User: The target is an archaeal coenzyme F420:L-glutamate ligase: MNFEEVVKKRASVRKYSDKLPDIKNLIKCIEIANLAPSPGNIALIKYIIIEDQEKIDEIAEACQQDFIRGSQILIVVCSEQKNAETAYESRGKKYTKQHAGAVIEHLLLEITNLGMASCWVGAYSDMILKRILEIPEDIDIEAILPIGYQSRLDKTMQRKKPVLENRIFFGTWKNKYRKPYTKISD

The starting nanobody is: QVQLQESGGGLVQAGDSLRLSCTTSGSVSSLRERGWFRQAPGEEREFGASITSKGSIFYADSVKGRFTISRDNAKNTVYLQMNSLKAEDTAVYYCAALPKGLRYSEEKYVYWGQGTQVTVSS

Backbone model:
Amino acid sequence: MNFEEVVKKRASVRKYSDKLPDIKNLIKCIEIANLAPSPGNIALIKYIIIEDQEKIDEIAEACQQDFIRGSQILIVVCSEQKNAETAYESRGKKYTKQHAGAVIEHLLLEITNLGMASCWVGAYSDMILKRILEIPEDIDIEAILPIGYQSRLDKTMQRKKPVLENRIFFGTWKNKYRKPYTKISD
Amino acid sequence: QVQLQESGGGLVQAGDSLRLSCTTSGSVSSLRERGWFRQAPGEEREFGASITSKGSIFYADSVKGRFTISRDNAKNTVYLQMNSLKAEDTAVYYCAALPKGLRYSEEKYVYWGQGTQVTVSS
């Protein structure tokens, strides 16, 4: 697949087949995700790969999103906010969240590129998940990514083309006017 | 070697409640979870609710908030309490079980009861 095809194919898939992803492909996805821009080249993002069905069930219950239990593997994406705060003080948290977003999108795109499917889960109880996964209090959970192969029963629809009319400005905020070039012709 | 027997179906009015029971004979300890599926006329059988051996509970979106699954381990029985019933809940309700050793999949339920009819009239 070329890049635009991957971007168009990536979708928030919530119904998965029982085919198990190859762990080597998931590690490849993480390698690609680590190419995302990072503030000051600080390695802020850590990953927990979960294959055990009982653990997946526990997490699905904690997220109150039952579709998660139908996935075959989870990746829990975490960040070390303290390291960013040490380097960038009060702005470190903002930079960590921006970096996490870039990493997660790289993950989702490479998962799609390799023929798998996923969903960005952002609604969960941090306290419960940290207890289940023994995550230290000073580590943030950025996302849960259920991963599998899209089921034929999934009804995920292609995203609509965005309407950009009020979202592109030239020069200054809300200026929609782009000055015409003065043509120099013979 | 595991047998499931449903009971409690019947005809009710919209808005009423009904409780289904599923009694298990045989080795309950061999089961990962027990649950309820339903099949409306002309439709595919669909997942409704389940409870795992460790007590975790899951619902389909169509019934969440209206149906409650529970169990009585002393009686090897799983219950489905159905409240605020609607005409679209009319279906044959099946008790089903997923053995230990299998990963979760709605397609991997192995043991099935005979089904009990629930009819909701308006």

Where do they meet?

Expert: On a largely helical, acidic patch. The binder's CDR1 and CDR2 face target Asp57, Glu61, Asp66 and Arg69, while CDR3 reaches Gln53, Gln72 and Asp18. All structures and outcomes here are computed, with nothing measured.

User: The start is our reference. How does a candidate with E33W, T52D, F58Q and Y59K fare?

Expert: Binder Glu33 pairs with target Arg69, Thr52 grazes Asp57 and Arg69, Phe58 lies against Asp57, Glu61, Asp66 and Arg69, and Tyr59's backbone bonds to Asp66. The candidate ranks far worse, with no reliable pose. Losing a salt bridge and aromatic packing may contribute, but neither is isolated.

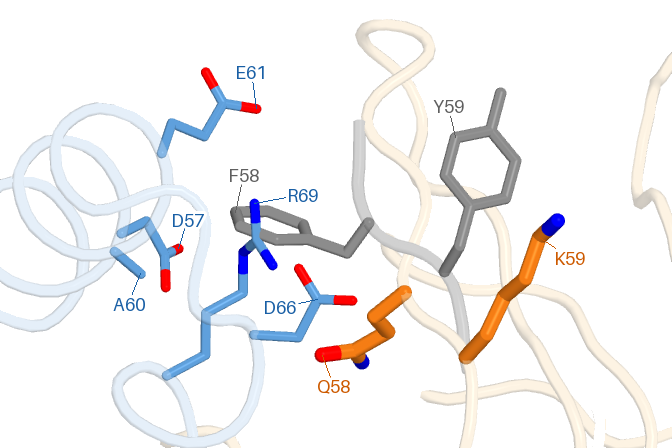
F58Q and Y59K near target Asp57, Glu61, Asp66 and Arg69, with old side chains gray, new ones orange and target residues blue. Only one of the repeated predictions is pictured each time, with dashes for its possible hydrogen bonds; the text goes by what most predictions agree on, which may be fewer bonds.

User: What about R103Q?

Expert: Binder Arg103 hydrogen-bonds to target Gln72 and the backbones of Glu51 and Gln72. Glutamine ranks far worse, leaving the placement uncertain. It probably lacks the reach to bridge those partners.

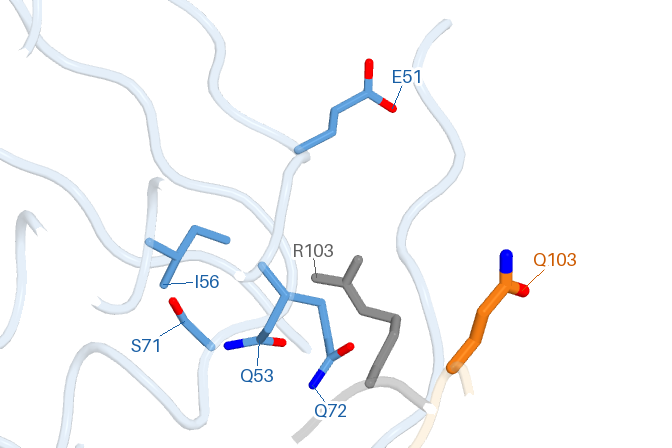
R103Q overlaid on the reference pose, near target Glu51, Gln53 and Gln72.

User: And E33D?

Expert: Binder Glu33 pairs with target Arg69 but sits near the negative Asp57. This candidate ranks better and becomes the reference. The shorter aspartate keeps the salt bridge, perhaps with less repulsion. Elsewhere, binder Glu44, Ser105 and Glu107 gain contacts with target Arg152, Asp18 and Ser151, respectively.

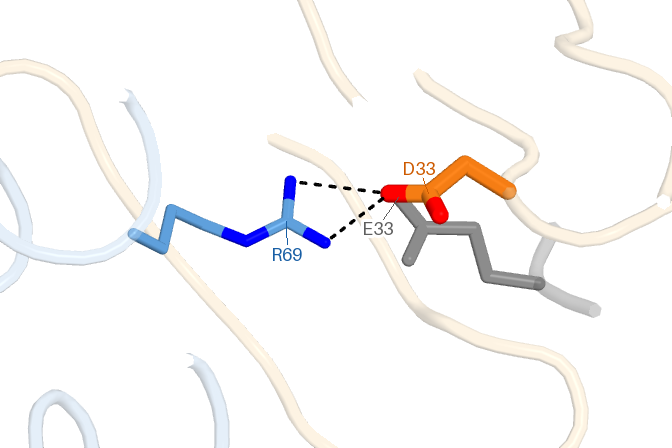
E33D beside target Arg69.

User: What does F58E do?

Expert: Binder Phe58 covers target Asp57, Glu61, Asp66 and Arg69. The ranking is far worse, and no dependable pose emerges. Glutamate likely sacrifices packing while adding negative charge among three acids.

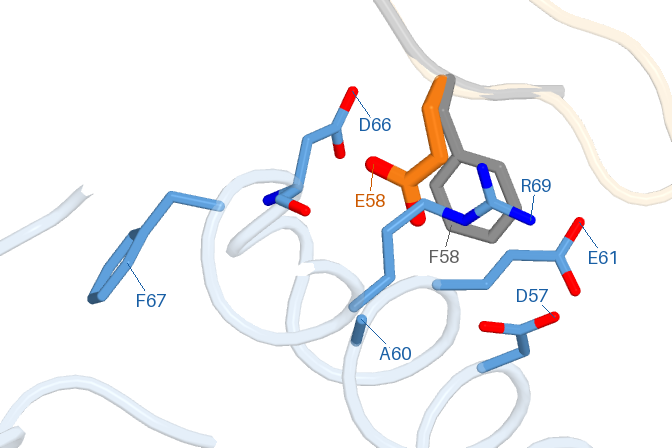
F58E overlaid on the reference pose, near target Asp57, Glu61, Asp66 and Arg69.

User: How about K54H, R103N, Y104Q and E106Y?

Expert: Binder Lys54 and Glu106 form salt bridges with target Glu54 and Lys15. Arg103 bonds to target Glu51 and Gln72, and Tyr104 contacts Gln53, Arg69, Gly70 and Gln72. Together the mutations rank far worse, without a settled pose, plausibly because so many interactions are disturbed at once.

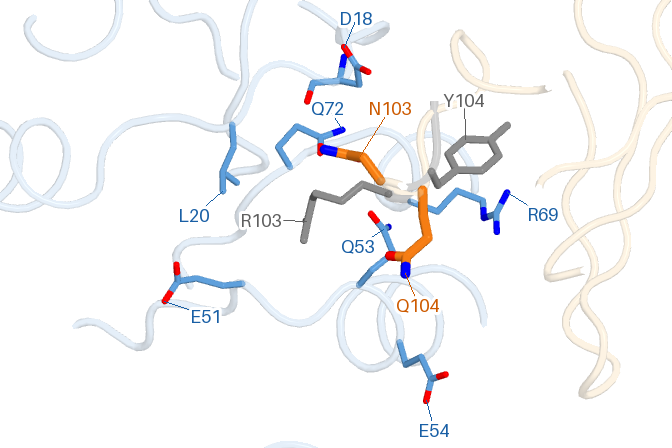
R103N and Y104Q overlaid on the reference pose, near target Glu51, Gln53, Arg69 and Gln72.

User: And T52S, S56A, I57T and Y59F?

Expert: Binder Thr52 grazes target Asp57 and Arg69, Ser56 hydrogen-bonds to Glu61, Ile57 brushes Glu61, and Tyr59's backbone bonds to Asp66. This set ranks better, so all four carry forward. Binder Thr57 gains a backbone bond to Glu61, Phe59 keeps the Asp66 bond, and Ser52 and Ala56 touch only lightly. CDR3 gains contacts with target Lys15, Tyr16 and Leu153 while losing bonds to Glu51 and Gln53. No single mutation can take the credit.

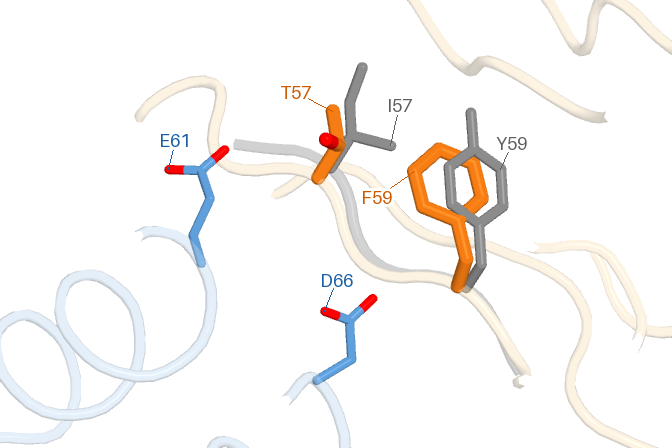
I57T and Y59F beside target Glu61 and Asp66.

User: What happens with P99E?

Expert: Binder Pro99 has no lasting target contact. The candidate ranks far worse. Glutamate finds no partner either, while binder Ser105 loses its bond to target Tyr16 and Arg103 gains packing against Gln72. These contacts hardly explain the drop; proline may help shape CDR3.

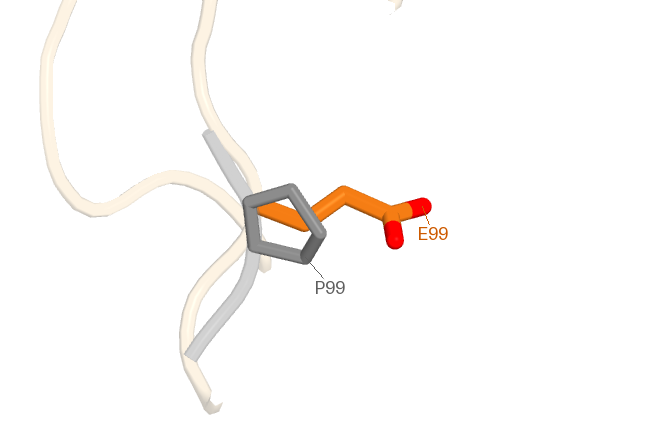
P99E, with no target residue close enough to draw.

User: What about K54W, Y104E, S105N and E107D?

Expert: Binder Lys54 grazes target Glu54, Tyr104 engages Arg69, Gly70 and Gln72, Ser105 meets Tyr16 and Asp18, and Glu107 meets Ser151 and Leu153. The result ranks far worse and cannot be placed reliably. Losing the tyrosine ring is one possible cause.

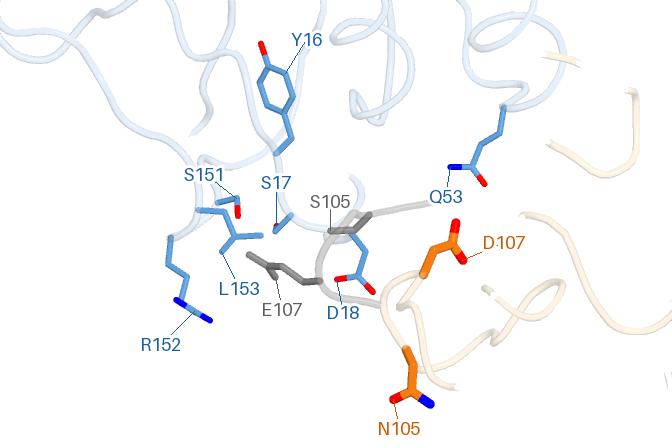
E107D and S105N overlaid on the reference pose, near target Tyr16, Asp18, Ser151 and Leu153.

User: And A56L?

Expert: Binder Ala56 only skims target Glu61. Leucine ranks better, giving a new reference. It rests against target Asp57 and Glu61, probably using the carbon portions of those side chains. That apparently outweighs binder Asp33 nearing target Asp57 and Lys108 losing its salt bridge to Asp18.

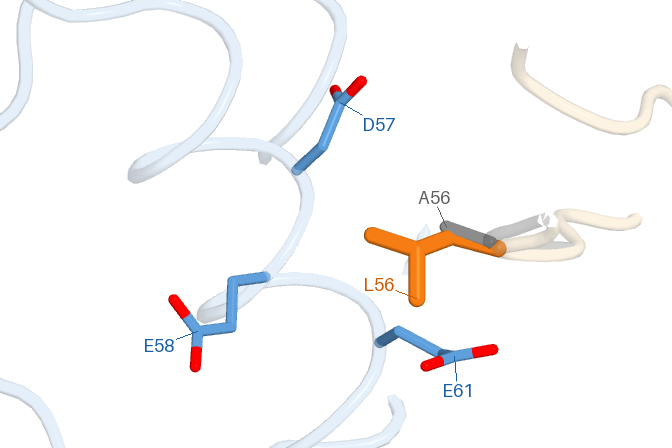
A56L beside target Asp57, Glu58 and Glu61.

User: How does R103V fare?

Expert: Binder Arg103 now lies against target Leu20 and Gln53 and hydrogen-bonds to Gln72. With valine, the design ranks far worse and has no trustworthy pose. As with glutamine, arginine's length and hydrogen-bonding tip seem to be missed.

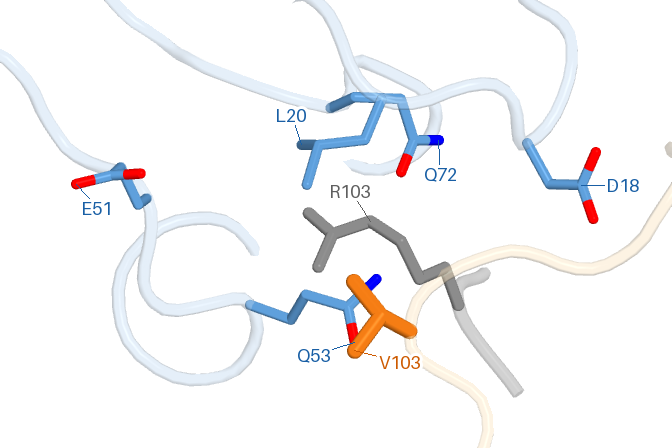
R103V overlaid on the reference pose, near target Leu20, Gln53 and Gln72.

User: What about E107D alone?

Expert: Binder Glu107 touches target Ser17 and Leu153, bonds to Ser151 and Arg152's backbone, and sits near Asp18. The ranking is about level, so the reference stays. Aspartate keeps only the Leu153 packing; reduced repulsion from Asp18 may offset the lost bonds.

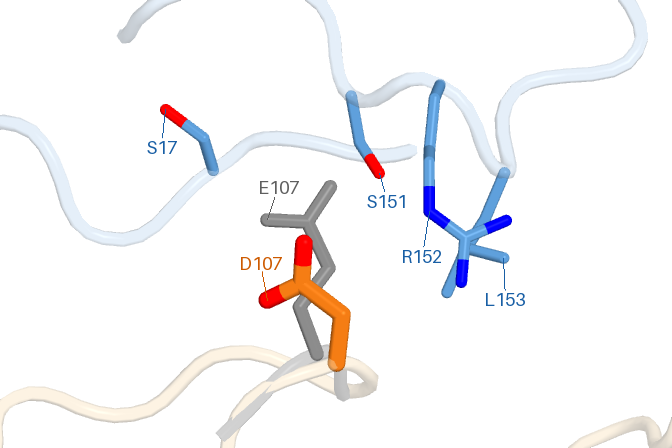
E107D near target Ser17, Ser151, Arg152 and Leu153.

User: And L56F?

Expert: Binder Leu56 rests on target Asp57 and Glu61. Phenylalanine ranks about the same, and leucine is retained. The ring also reaches target Glu58, but leucine may already supply the useful packing.

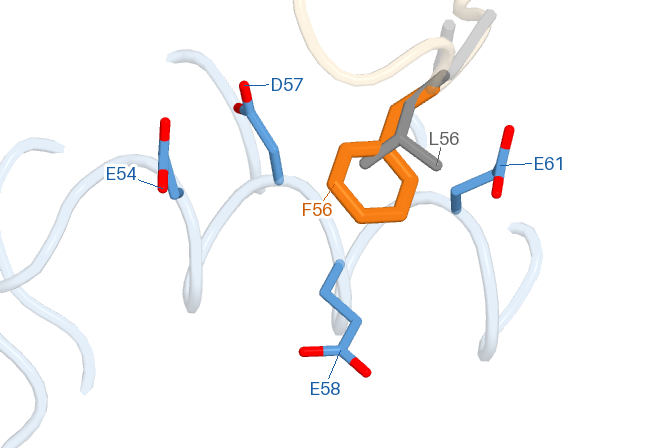
L56F near target Glu54, Asp57, Glu58 and Glu61.

User: What does F58L do?

Expert: Binder Phe58 still spans target Asp57, Glu61, Asp66 and Arg69. This mutation ranks far worse, with no convincing pose. Hydrophobicity alone seems insufficient, suggesting that the broad, flat ring matters.

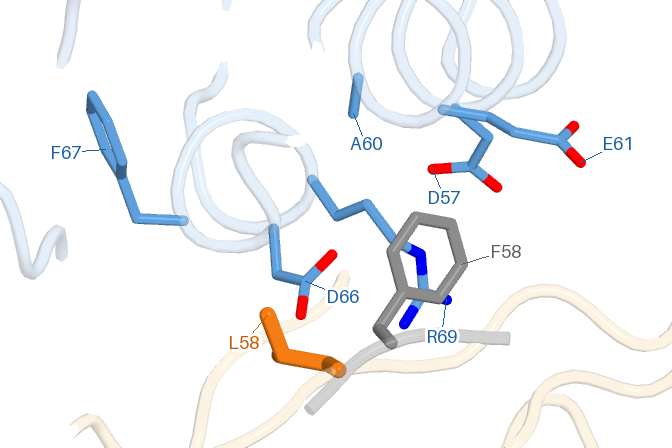
F58L overlaid on the reference pose, near target Asp57, Glu61, Asp66 and Arg69.

User: How about L56S, F58Y, F59Y and L102R?

Expert: Binder Leu56 and Phe58 cover the patch around target Asp57 and Glu61, Phe59's backbone bonds to Asp66, and Leu102 grazes Gln53. The combination ranks far worse. Binder Ser56 and Tyr58 hydrogen-bond to Glu61, Tyr58 still contacts Asp66 and Arg69, Tyr59 keeps its backbone bond, and Arg102 has no steady partner. Binder Arg32 loses target Gln53 and Asp57. Polar contacts may substitute poorly for packing, though the causes cannot be separated.

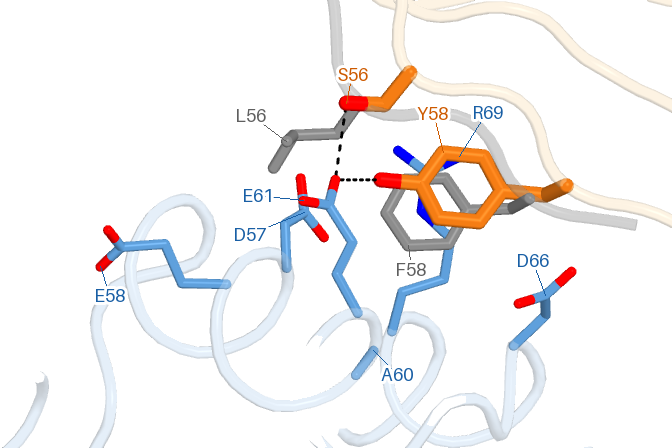
F58Y and L56S near target Asp57, Glu61, Asp66 and Arg69.

User: And F59V, S105I, E107V and K108Y?

Expert: Binder Phe59 bonds through its backbone to target Asp66, Ser105 bonds to Tyr16, Glu107 bonds to Ser151 and Arg152, and Lys108 touches Asp18. This candidate ranks far worse, its placement unresolved. More hydrophobic side chains may suit these polar target loops poorly.

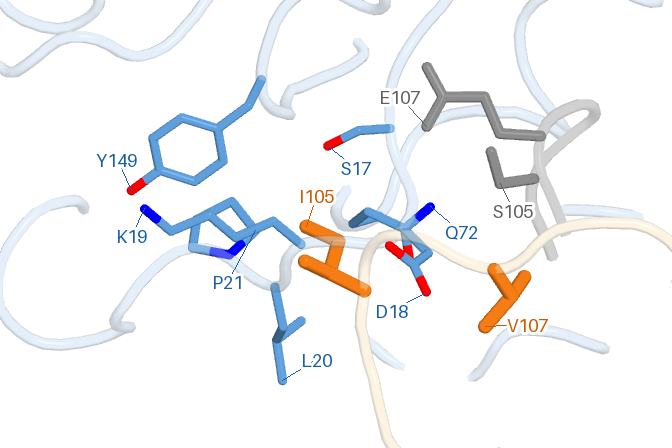
S105I and E107V overlaid on the reference pose, near target Ser17, Asp18 and Leu20.

User: What about R32S, T57A, F59Y and E107D?

Expert: Binder Arg32 touches target Gln53 and pairs with Asp57, Thr57 grazes Glu61 and Asp66, Phe59 bonds to Asp66, and Glu107 contacts Ser17 and Ser151 through Leu153. These mutations rank far worse. Binder Ser32 and Ala57 lack steady contacts, Tyr59 keeps its backbone bond, and Asp107 just brushes Leu153. Binder Leu56 and Phe58 also lose their packing against Glu61. Since E107D alone is neutral, losing Arg32 is a plausible but unproven cause.

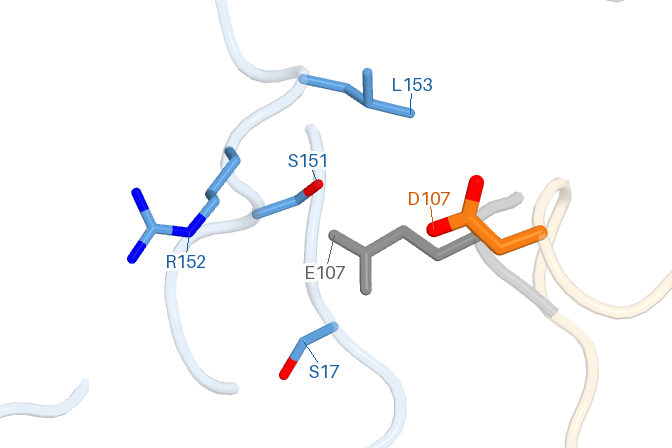
E107D beside target Ser17, Ser151, Arg152 and Leu153.

User: Which design is best overall?

Expert: The one carrying E33D, T52S, S56L, I57T and Y59F, which ranks far better than the start and has a confidently predicted interface: QVQLQESGGGLVQAGDSLRLSCTTSGSVSSLRDRGWFRQAPGEEREFGASISSKGLTFFADSVKGRFTISRDNAKNTVYLQMNSLKAEDTAVYYCAALPKGLRYSEEKYVYWGQGTQVTVSS

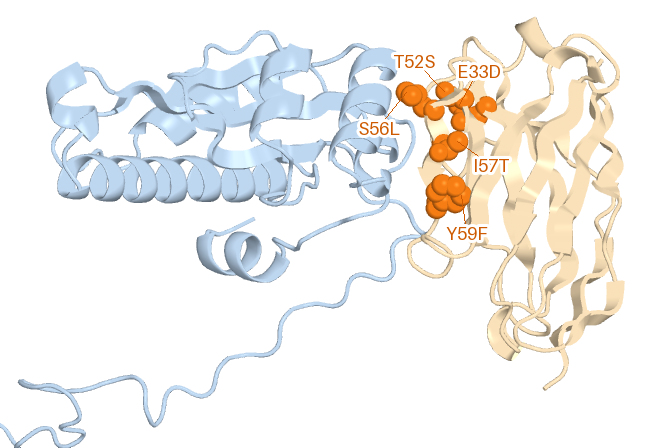
The whole final complex, with the target pale blue, the binder pale orange and side chains differing from the start as orange spheres.

User: What does this target want from a binder?

Expert: The predictions favor binder Phe58's ring across target Asp57, Glu61, Asp66 and Arg69, and binder Arg103's long reach to Gln72. They prefer leucine or phenylalanine to alanine at binder position 56, and a short acid at 33 facing target Arg69. Proline at 99 is favored over glutamate despite making no steady contact.

With less certainty, they favor keeping binder Arg32 opposite target Asp57, Tyr104 against Arg69 and Gly70, and polar residues at 105 to 108, where position 107 accepts either acid. For predicted binding, avoid shortening Arg103, replacing Phe58 with an acidic or aliphatic side chain, or changing several CDR3 contacts at once.